# Fitting an antibody to a flavin reductase

A loop glutamate, ringed by the antibody's light chain, is the most distinctive residue of this site on the target, a flavin reductase family protein from Actinomycetes. Every structure and binding verdict here comes from computation, not experiment.

Target: MTANVDERPIASSLRRTARRFATGVTVVAVRRGAETYGLTANSFLTLSLEPPLIGVSVTARGRMRRLTEPGGHFGVSILCGHQHEYAQHFAAHARAGLPPHLPPLITDGTPAPLVPGCAAYFVCRIEHIYPVGDHDLIVGEVIECDAPNLEEPPLIFLDGGYRTAGDEVSDD

Starting antibody Fv: VH: EVQLQESGPSLVKPSQTLSLTCSVTGDIAYYSGLSWIRKFPGNKLEYMGYINVFGTTYYHPSLKSRISITRDTSKNQHYLQLSSVTTEDTATYYCANYNLKYWGEGTLVTVSA VL: DIVLTQSPATLSVTPGDSVSLSCRASQSVSKSLHWYQQKSHESPRLLIKYASRLESGIPSRFSGSGSGTDFTLSINSVETEDFGMYFCQQSKTKPKTFGGGTKLEIK

A model of the two together, with the target as the first chain:
């Protein structure tokens, strides 16, 4: 046993503890030439209403970060419960294409790729990127957003697993 | 960086359907959903509606019974149709991107017998 | 619909003058108020977004202020290329609406 192993428990504990905070699940996607790249993220947050700003935290040395720069574009697709396979695919860091039964990302008519049939989406232009430890916070101004599929329950991430939203909490 | 251009007939008779095309060219990386706006004689601007990147539309309530906004993403074109026009629909028609930063040049449509 | 009332309807000035244009909303639009310039036979050009944020490429002589229902566009030392129409536009509540405009003309 080494001191380095003992010093790492806080980072692992942070990750485990944070999983108790239920979140939605997004696919963050960018376009570079003819290629698209997507990354599953639950670090989405709204930052400002006026101007409309959102943020996503990505690893500072990851491929998503290397494909982003101020003035560029990215898309955020909030996934529906039935879209967990998109989340699994883009979480795997694989470069393989989507399984044949999943519709491909929408790239026509948008500056950034989007998941078809998602619960809600944001199309953003990158305003700023802030270093935050081993991650960078990408701040985007929202060019367009909508939630056309409000009837679909969203995909939930909780305790390291994918779930769907349960019934609304109510009194008897 | 992105260029928008309206096209269509400049003269339309009352009761007919006004049909316009917006063509998107240039740096399509800045292309998103699209809005239609018109400017009446006397400089009154009216927001008519939009179509988003998924093809979902919003229409101004006063136009909802007569307006259709559609698109063909394979051609980078958007379409406005306004049915049952009257002389009060005489205006310069613009397309613009979703957040109204990039505008087309506008096209004057006169509704006259 | 939110009505935006611009005043004055026409403002006659000499190049070098400083001016202020008013936009009043019929109900609060918070800071979701934007300013456009439109010269004859041109499309609208965005100047100021979200009440006070200068759009990239717009000269610093333009500035905006206000929140809620009362907004002002200011032009310090008007230049000859500044003459034309100015419109405010709100994006707080659908439908988006425009003001009736202020014409800035040479005295």
């Amino acid at each position: 046993m080494t001191a380095n192993v003992d010093e790492r428990p806080i980072a692992s504990s942070l990750r485990r503890t944070a999983r108790r905070f239920a979140t939605g699940v997004t696919v963050v996607a960018v376009r570079r030439g003819a290629e698209t790249y997507g990354l599953t993220a639950n670090s989405f947050l709204t930052l400002s209403l006026e101007p409309p700003l959102i943020g996503v935290s990505v690893t500072a040395r990851g491929r998503m970060r290397r494909l982003t720069e101020p003035g560029g574009h990215f898309g955020v697709s909030i996934l529906c419960g039935h879209q967990h396979e998109y989340a699994q695919h883009f979480a795997a860091h694989a470069r393989a294409g989507l399984p044949p039964h999943l519709p491909p990302l929408i790239t026509d008519g948008t500056p950034a790729p989007l998941v078809p049939g998602c619960a809600a989406y944001f199309v953003c232009r990158i305003e700023h990127i802030y270093p935050v430890g081993d991650h960078d916070l990408i701040v985007g101004e929202v060019i367009e957003c909508d939630a056309p599929n409000l009837e679909e329950p969203p995909l939930i991430f909780l305790d390291g697993g994918y779930r769907t939203a349960g019934d609304e909490v109510s009194d008897d | 960086e992105v260029q928008l251009q309206e096209s269509g007939p400049s003269l339309v008779k009352p009761s007919q359907t006004l049909s316009l095309t917006c063509s998107v060219t240039g740096d399509i990386a800045y292309y998103s959903g699209l809005s239609w706006i018109r400017k009446f004689p006397g400089n009154k601007l009216e927001y008519m509606g939009y179509i988003n990147v998924f093809g979902t539309t919003y229409y101004h309530p006063s136009l909802k019974s007569r307006i259709s906004i559609t698109r063909d993403t394979s051609k980078n074109q958007h379409y406005l149709q306004l049915s049952s026009v009257t002389t009060e629909d005489t205006a310069t028609y613009y397309c613009a991107n979703y957040n109204l930063k990039y505008w087309g040049e506008g096209t004057l449509v006169t509704v006259s017998a | 619909d939110i009505v935006l009332t611009q005043s004055p309807a026409t403002l006659s000035v000499t190049p070098g003058d400083s001016v202020s244009l008013s936009c009043r909303a019929s109900q609060s639009v918070s800071k979701s108020l934007h300013w456009y310039q439109q010269k004859s036979h041109e499309s609208p050009r965005l100047l100021i977004k979200y009440a006070s944020r200068l759009e990239s490429g717009i000269p610093s002589r333009f500035s905006g202020s206000g929140s809620g229902t009362d907004f002002t566009l200011s032009i310090n030392s008007v230049e000859t290329e500044d003459f034309g129409m100015y419109f405010c536009q709100q994006s707080k509540t659908k439908p988006k609406t425009f003001g009736g405009g202020t014409k800035l003309e040479i005295k």

Numbering runs sequentially along each chain. That glutamate is target E50, followed by P51 and P52. The heavy chain covers target strands bearing Y121, E144 and D146, and a hydrophobic patch around I106 and L114.

## Heavy-chain Y98L, light-chain S32G and Y50W

Heavy-chain Y98 rests against target E144, light-chain S32 hydrogen-bonds to target E50, and light-chain Y50 covers target E50, P51 and P52. With leucine, glycine and tryptophan in their places, predicted affinity is far lower. No reliable pose emerges to show which mutation is responsible.

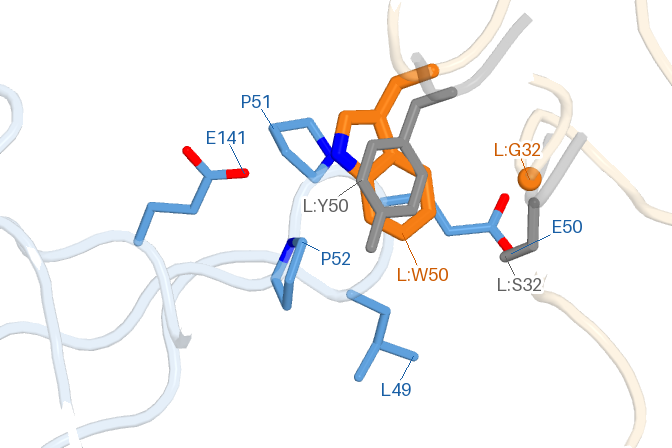
Light-chain Y50W and S32G near target E50, P51 and P52, with old side chains gray, new ones orange and the target blue. Dashes in these pictures mark polar contacts in a single prediction; the text follows the consensus of the predictions, so the two can differ.

## Heavy-chain S32A and Y98E, light-chain Y50Q

The same tyrosines change, along with heavy-chain S32, which grazes target G109, P111 and E144. This mutant is predicted to bind far worse. Its placement is uncertain, though a glutamate beside target E144 could be repelled.

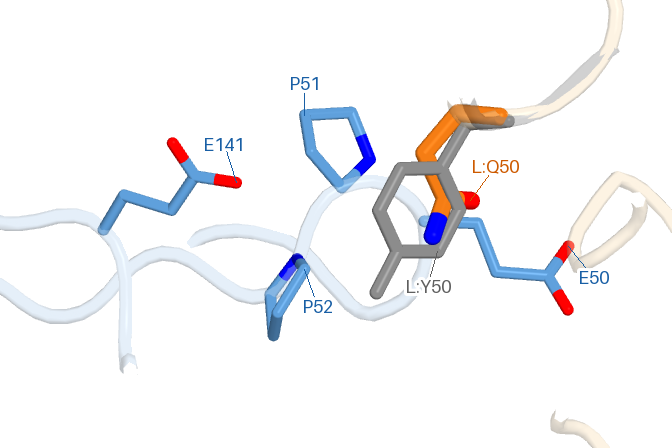
Light-chain Y50Q, overlaid on the earlier pose, by target E50, P51 and P52.

## Heavy-chain Y31D, Y98N and Y102Q

Heavy-chain Y31 lies against target G109 and heavy-chain Y98 against target E144, while heavy-chain Y102 has no lasting contact. Replacing all three is predicted to destabilize the complex greatly. Heavy-chain D31 makes a backbone-to-backbone hydrogen bond with target T110, but neither new amide engages the target. Every mutant lacking heavy-chain Y98 fares badly, suggesting that its ring matters, although it never changes alone.

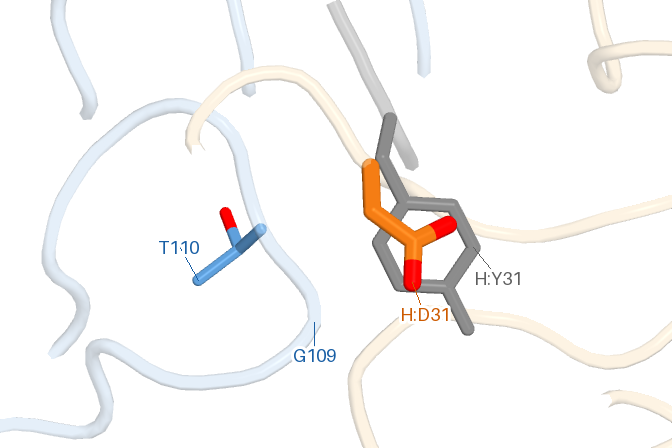
Heavy-chain Y31D beside target G109 and T110.

## Heavy-chain A29E

The alanine only brushes target H73 and P111. With glutamate there, predicted affinity is about the same. The new side chain is just as peripheral, and a salt bridge appearing between light-chain R53 and target E127 brings no evident gain.

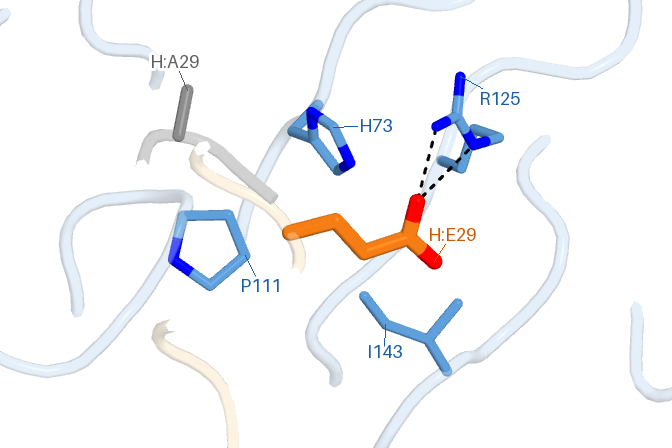
Heavy-chain A29E near target H73 and P111, with the old binder overlaid on the new pose.

## Heavy-chain A29V, Y31F and F54L

Heavy-chain A29 skims target H73 and P111, heavy-chain Y31 meets target G109, and heavy-chain F54 nestles among target I106, L114, C118 and Y121. The mutant underperforms in silico. Valine gains packing against target P111, but the new phenylalanine makes only glancing contact, and leucine settles on target Y121 and P148. Withdrawal from target I106 and L114 may contribute to the loss.

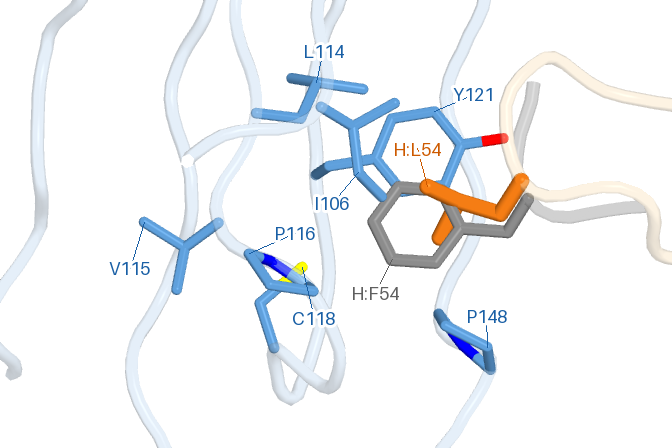
Heavy-chain F54L among target I106, L114, Y121 and P148.

## Light-chain Y50V

The tyrosine spanning target E50, P51 and P52 now changes alone. Valine is expected to reduce affinity sharply, and the mutant has no dependable pose. Aromatic rings stack well on prolines, and a short, branched side chain probably cannot cover them.

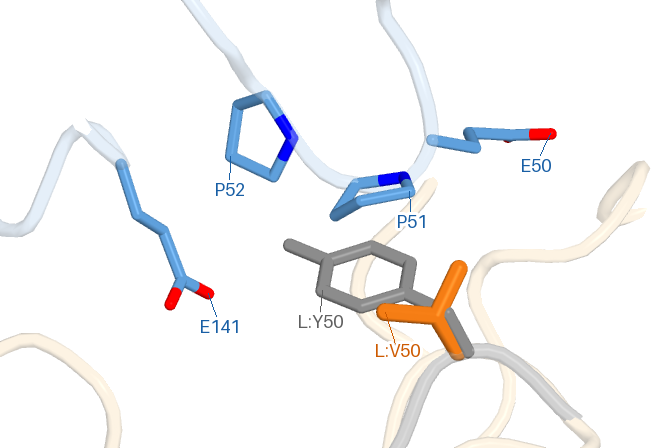
Light-chain Y50V, superposed on the earlier pose, beside target E50, P51 and P52.

## Heavy-chain S32K and Y50E

Both original residues make only faint contact, the serine with target G109, P111 and E144, the tyrosine with target D146. Predicted affinity falls far below that of the working design, still the starting antibody. Without a trustworthy pose, crowding by lysine and repulsion between glutamate and target D146 remain guesses.

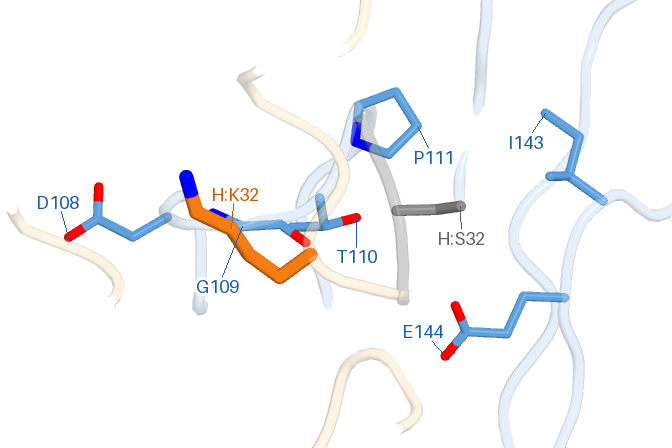
Heavy-chain S32K, placed on the earlier pose, near target G109, P111 and E144.

## Light-chain K31S and K92R

Target E50 lies against light-chain K31, hydrogen-bonds to its backbone and forms a salt bridge with light-chain K92. The mutant is predicted to bind about as well. These contacts all persist, presumably because serine offers the same backbone and arginine the same charge. Neither mutation is kept.

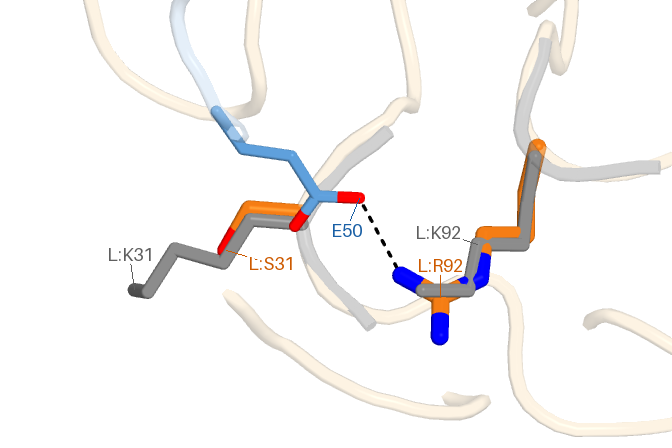
Light-chain K31S and K92R around target E50.

## Heavy-chain T56R

This threonine has no consistent partner on the target. Arginine is predicted to stabilize the complex and joins the working design. It lies along target D146 and P148 and forms a salt bridge with the aspartate, while heavy-chain N52 gains packing against target E144. Length and positive charge likely let it use an acid beyond threonine's reach.

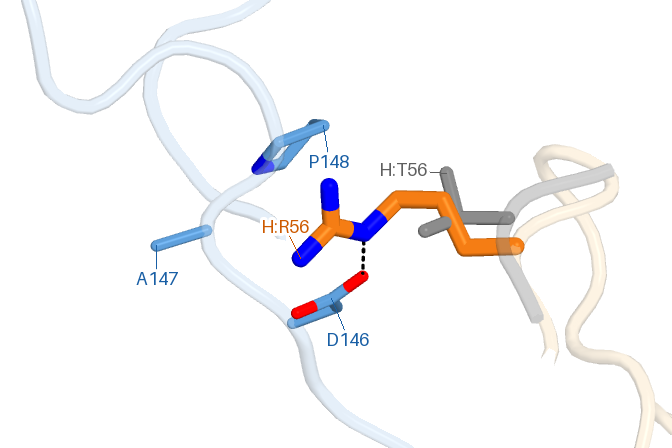
Heavy-chain T56R beside target D146, A147 and P148.

## Heavy-chain A29Y and N52R, light-chain K92H

In the working design, the heavy-chain A29 backbone hydrogen-bonds to target H73, heavy-chain N52 hydrogen-bonds to target Y121 and D146, and light-chain K92 pairs with target E50. Together the mutations are expected to reduce affinity.

The tyrosine's backbone bonds to target R31 instead, and histidine trades the salt bridge for a hydrogen bond. The new arginine pairs with target D146 and bonds to the target C145 backbone, but the hydrogen bond to target Y121 is gone. Heavy-chain V53, F54 and R56 each lose some packing, so its bulk may unsettle the loop.

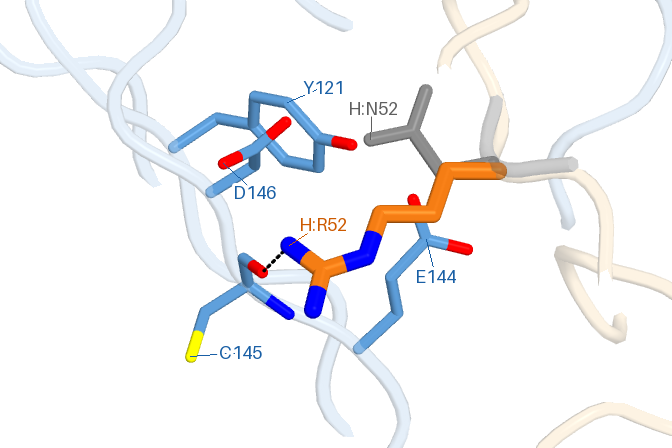
Heavy-chain N52R among target Y121, E144, C145 and D146.

## Heavy-chain F54M, light-chain K31L

The phenylalanine contacts target I106, L114, C118, Y121 and P148, and the lysine holds target E50 by packing and a backbone hydrogen bond. This mutant outperforms the working design in silico, and both mutations carry forward.

Methionine, unlike leucine earlier, retains target I106 and L114 along with Y121, perhaps because it is longer and more flexible. Light-chain L31 preserves the lysine's contacts, and heavy-chain T73 now meets target G109. The contacts do not clearly explain the gain or assign it to either mutation.

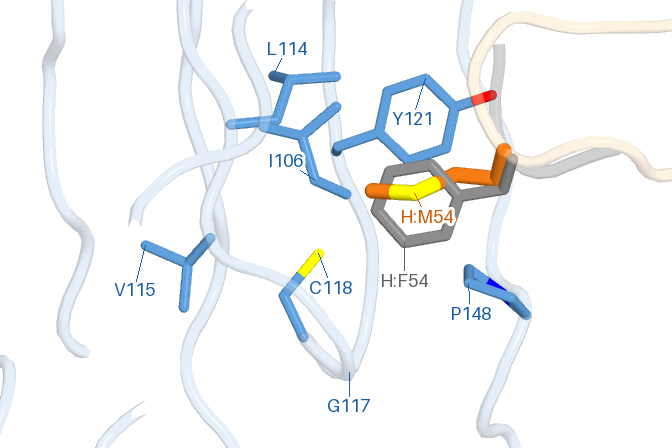
Heavy-chain F54M among target I106, L114 and Y121.

## Heavy-chain A29H, Y31I and K101E

Here the alanine lightly touches target H73 and P111, the tyrosine rests on target G109, and the lysine sits near the like charge of target R125. Predicted affinity is higher, and all three mutations enter the working design.

Histidine packs against and hydrogen-bonds to target R31, while isoleucine makes little contact. Glutamate forms a salt bridge with target R125, though it lies near target E141. Heavy-chain S32 also gains a hydrogen bond to target E144. Turning repulsion into attraction plausibly helps, but no mutant isolates that change.

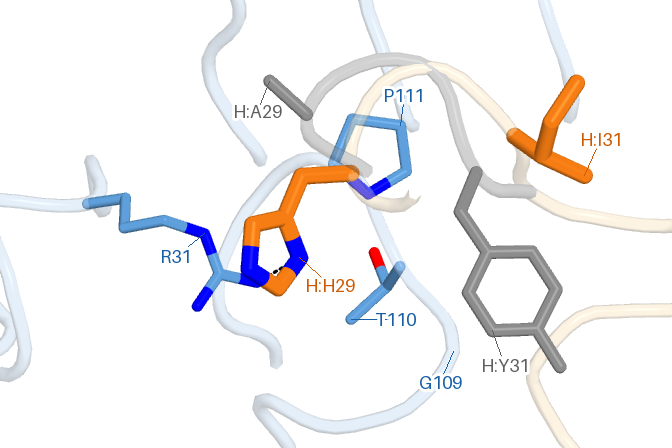
Heavy-chain A29H and Y31I near target R31, G109, T110 and P111.

## Light-chain S30G

This serine hydrogen-bonds to target E50. Glycine leaves predicted affinity essentially unchanged and is not adopted. The bond disappears, so the remaining light-chain contacts probably suffice to hold the glutamate.

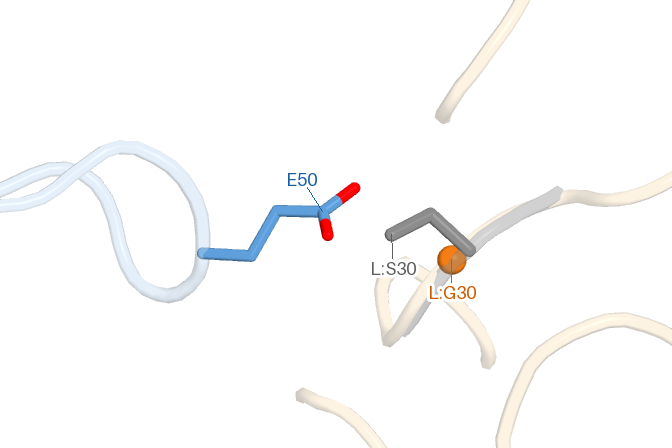
Light-chain S30G next to target E50.

## Heavy-chain E101D, light-chain R53K

The glutamate pairs with target R125 near E141, and the arginine leans on target P51 while pairing with target E127. In silico the mutant performs much like the working design, which stays in place. Aspartate keeps the salt bridge and avoids target E141, but lysine loses the arginine's contacts and heavy-chain V53 slips off target L114. These effects may cancel.

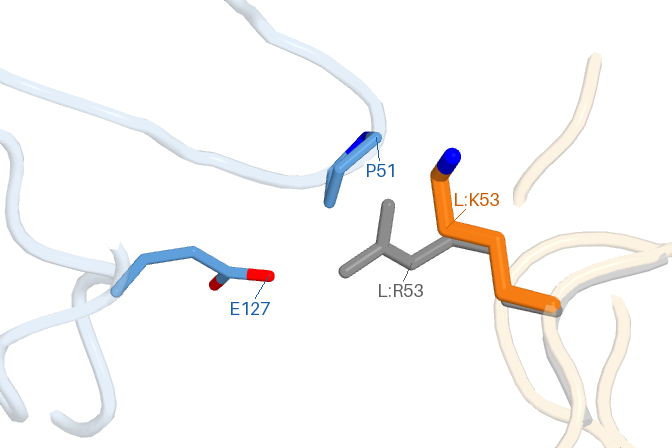
Light-chain R53K near target P51 and E127.

## The resulting design

The best design carries heavy-chain A29H, Y31I, F54M, T56R and K101E with light-chain K31L. It is predicted to bind far better than the start, with a confidently modelled interface.

Final antibody Fv: VH: EVQLQESGPSLVKPSQTLSLTCSVTGDIHYISGLSWIRKFPGNKLEYMGYINVMGRTYYHPSLKSRISITRDTSKNQHYLQLSSVTTEDTATYYCANYNLEYWGEGTLVTVSA VL: DIVLTQSPATLSVTPGDSVSLSCRASQSVSLSLHWYQQKSHESPRLLIKYASRLESGIPSRFSGSGSGTDFTLSINSVETEDFGMYFCQQSKTKPKTFGGGTKLEIK

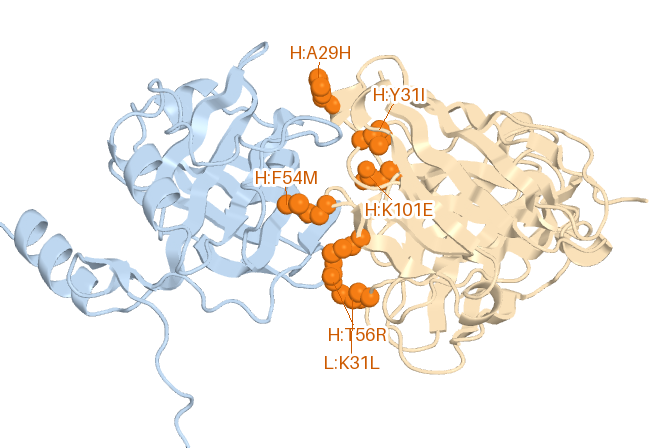
The whole final complex, with the target pale blue, the binder pale orange and mutated side chains as orange spheres.

## What this target wants

The predictions favor keeping light-chain Y50 over target P51 and P52, with hydrogen-bond donors around target E50 and lysine or arginine at light-chain 92. Light-chain 30 and 31 appear more forgiving.

On the heavy chain, they favor an arginine at 56 reaching target D146, the only gain traced to a single mutation. Combined mutants also support methionine or phenylalanine at heavy-chain 54 for the hydrophobic patch, an acid at heavy-chain 101 facing target R125, and histidine at heavy-chain 29 against target R31. Heavy-chain N52, V53 and Y98 stay packed around target E144.

The models argue against shrinking light-chain Y50 and, less certainly, against replacing heavy-chain Y98, putting leucine at heavy-chain 54, or introducing the charges tried at heavy-chain 32, 50 and 52.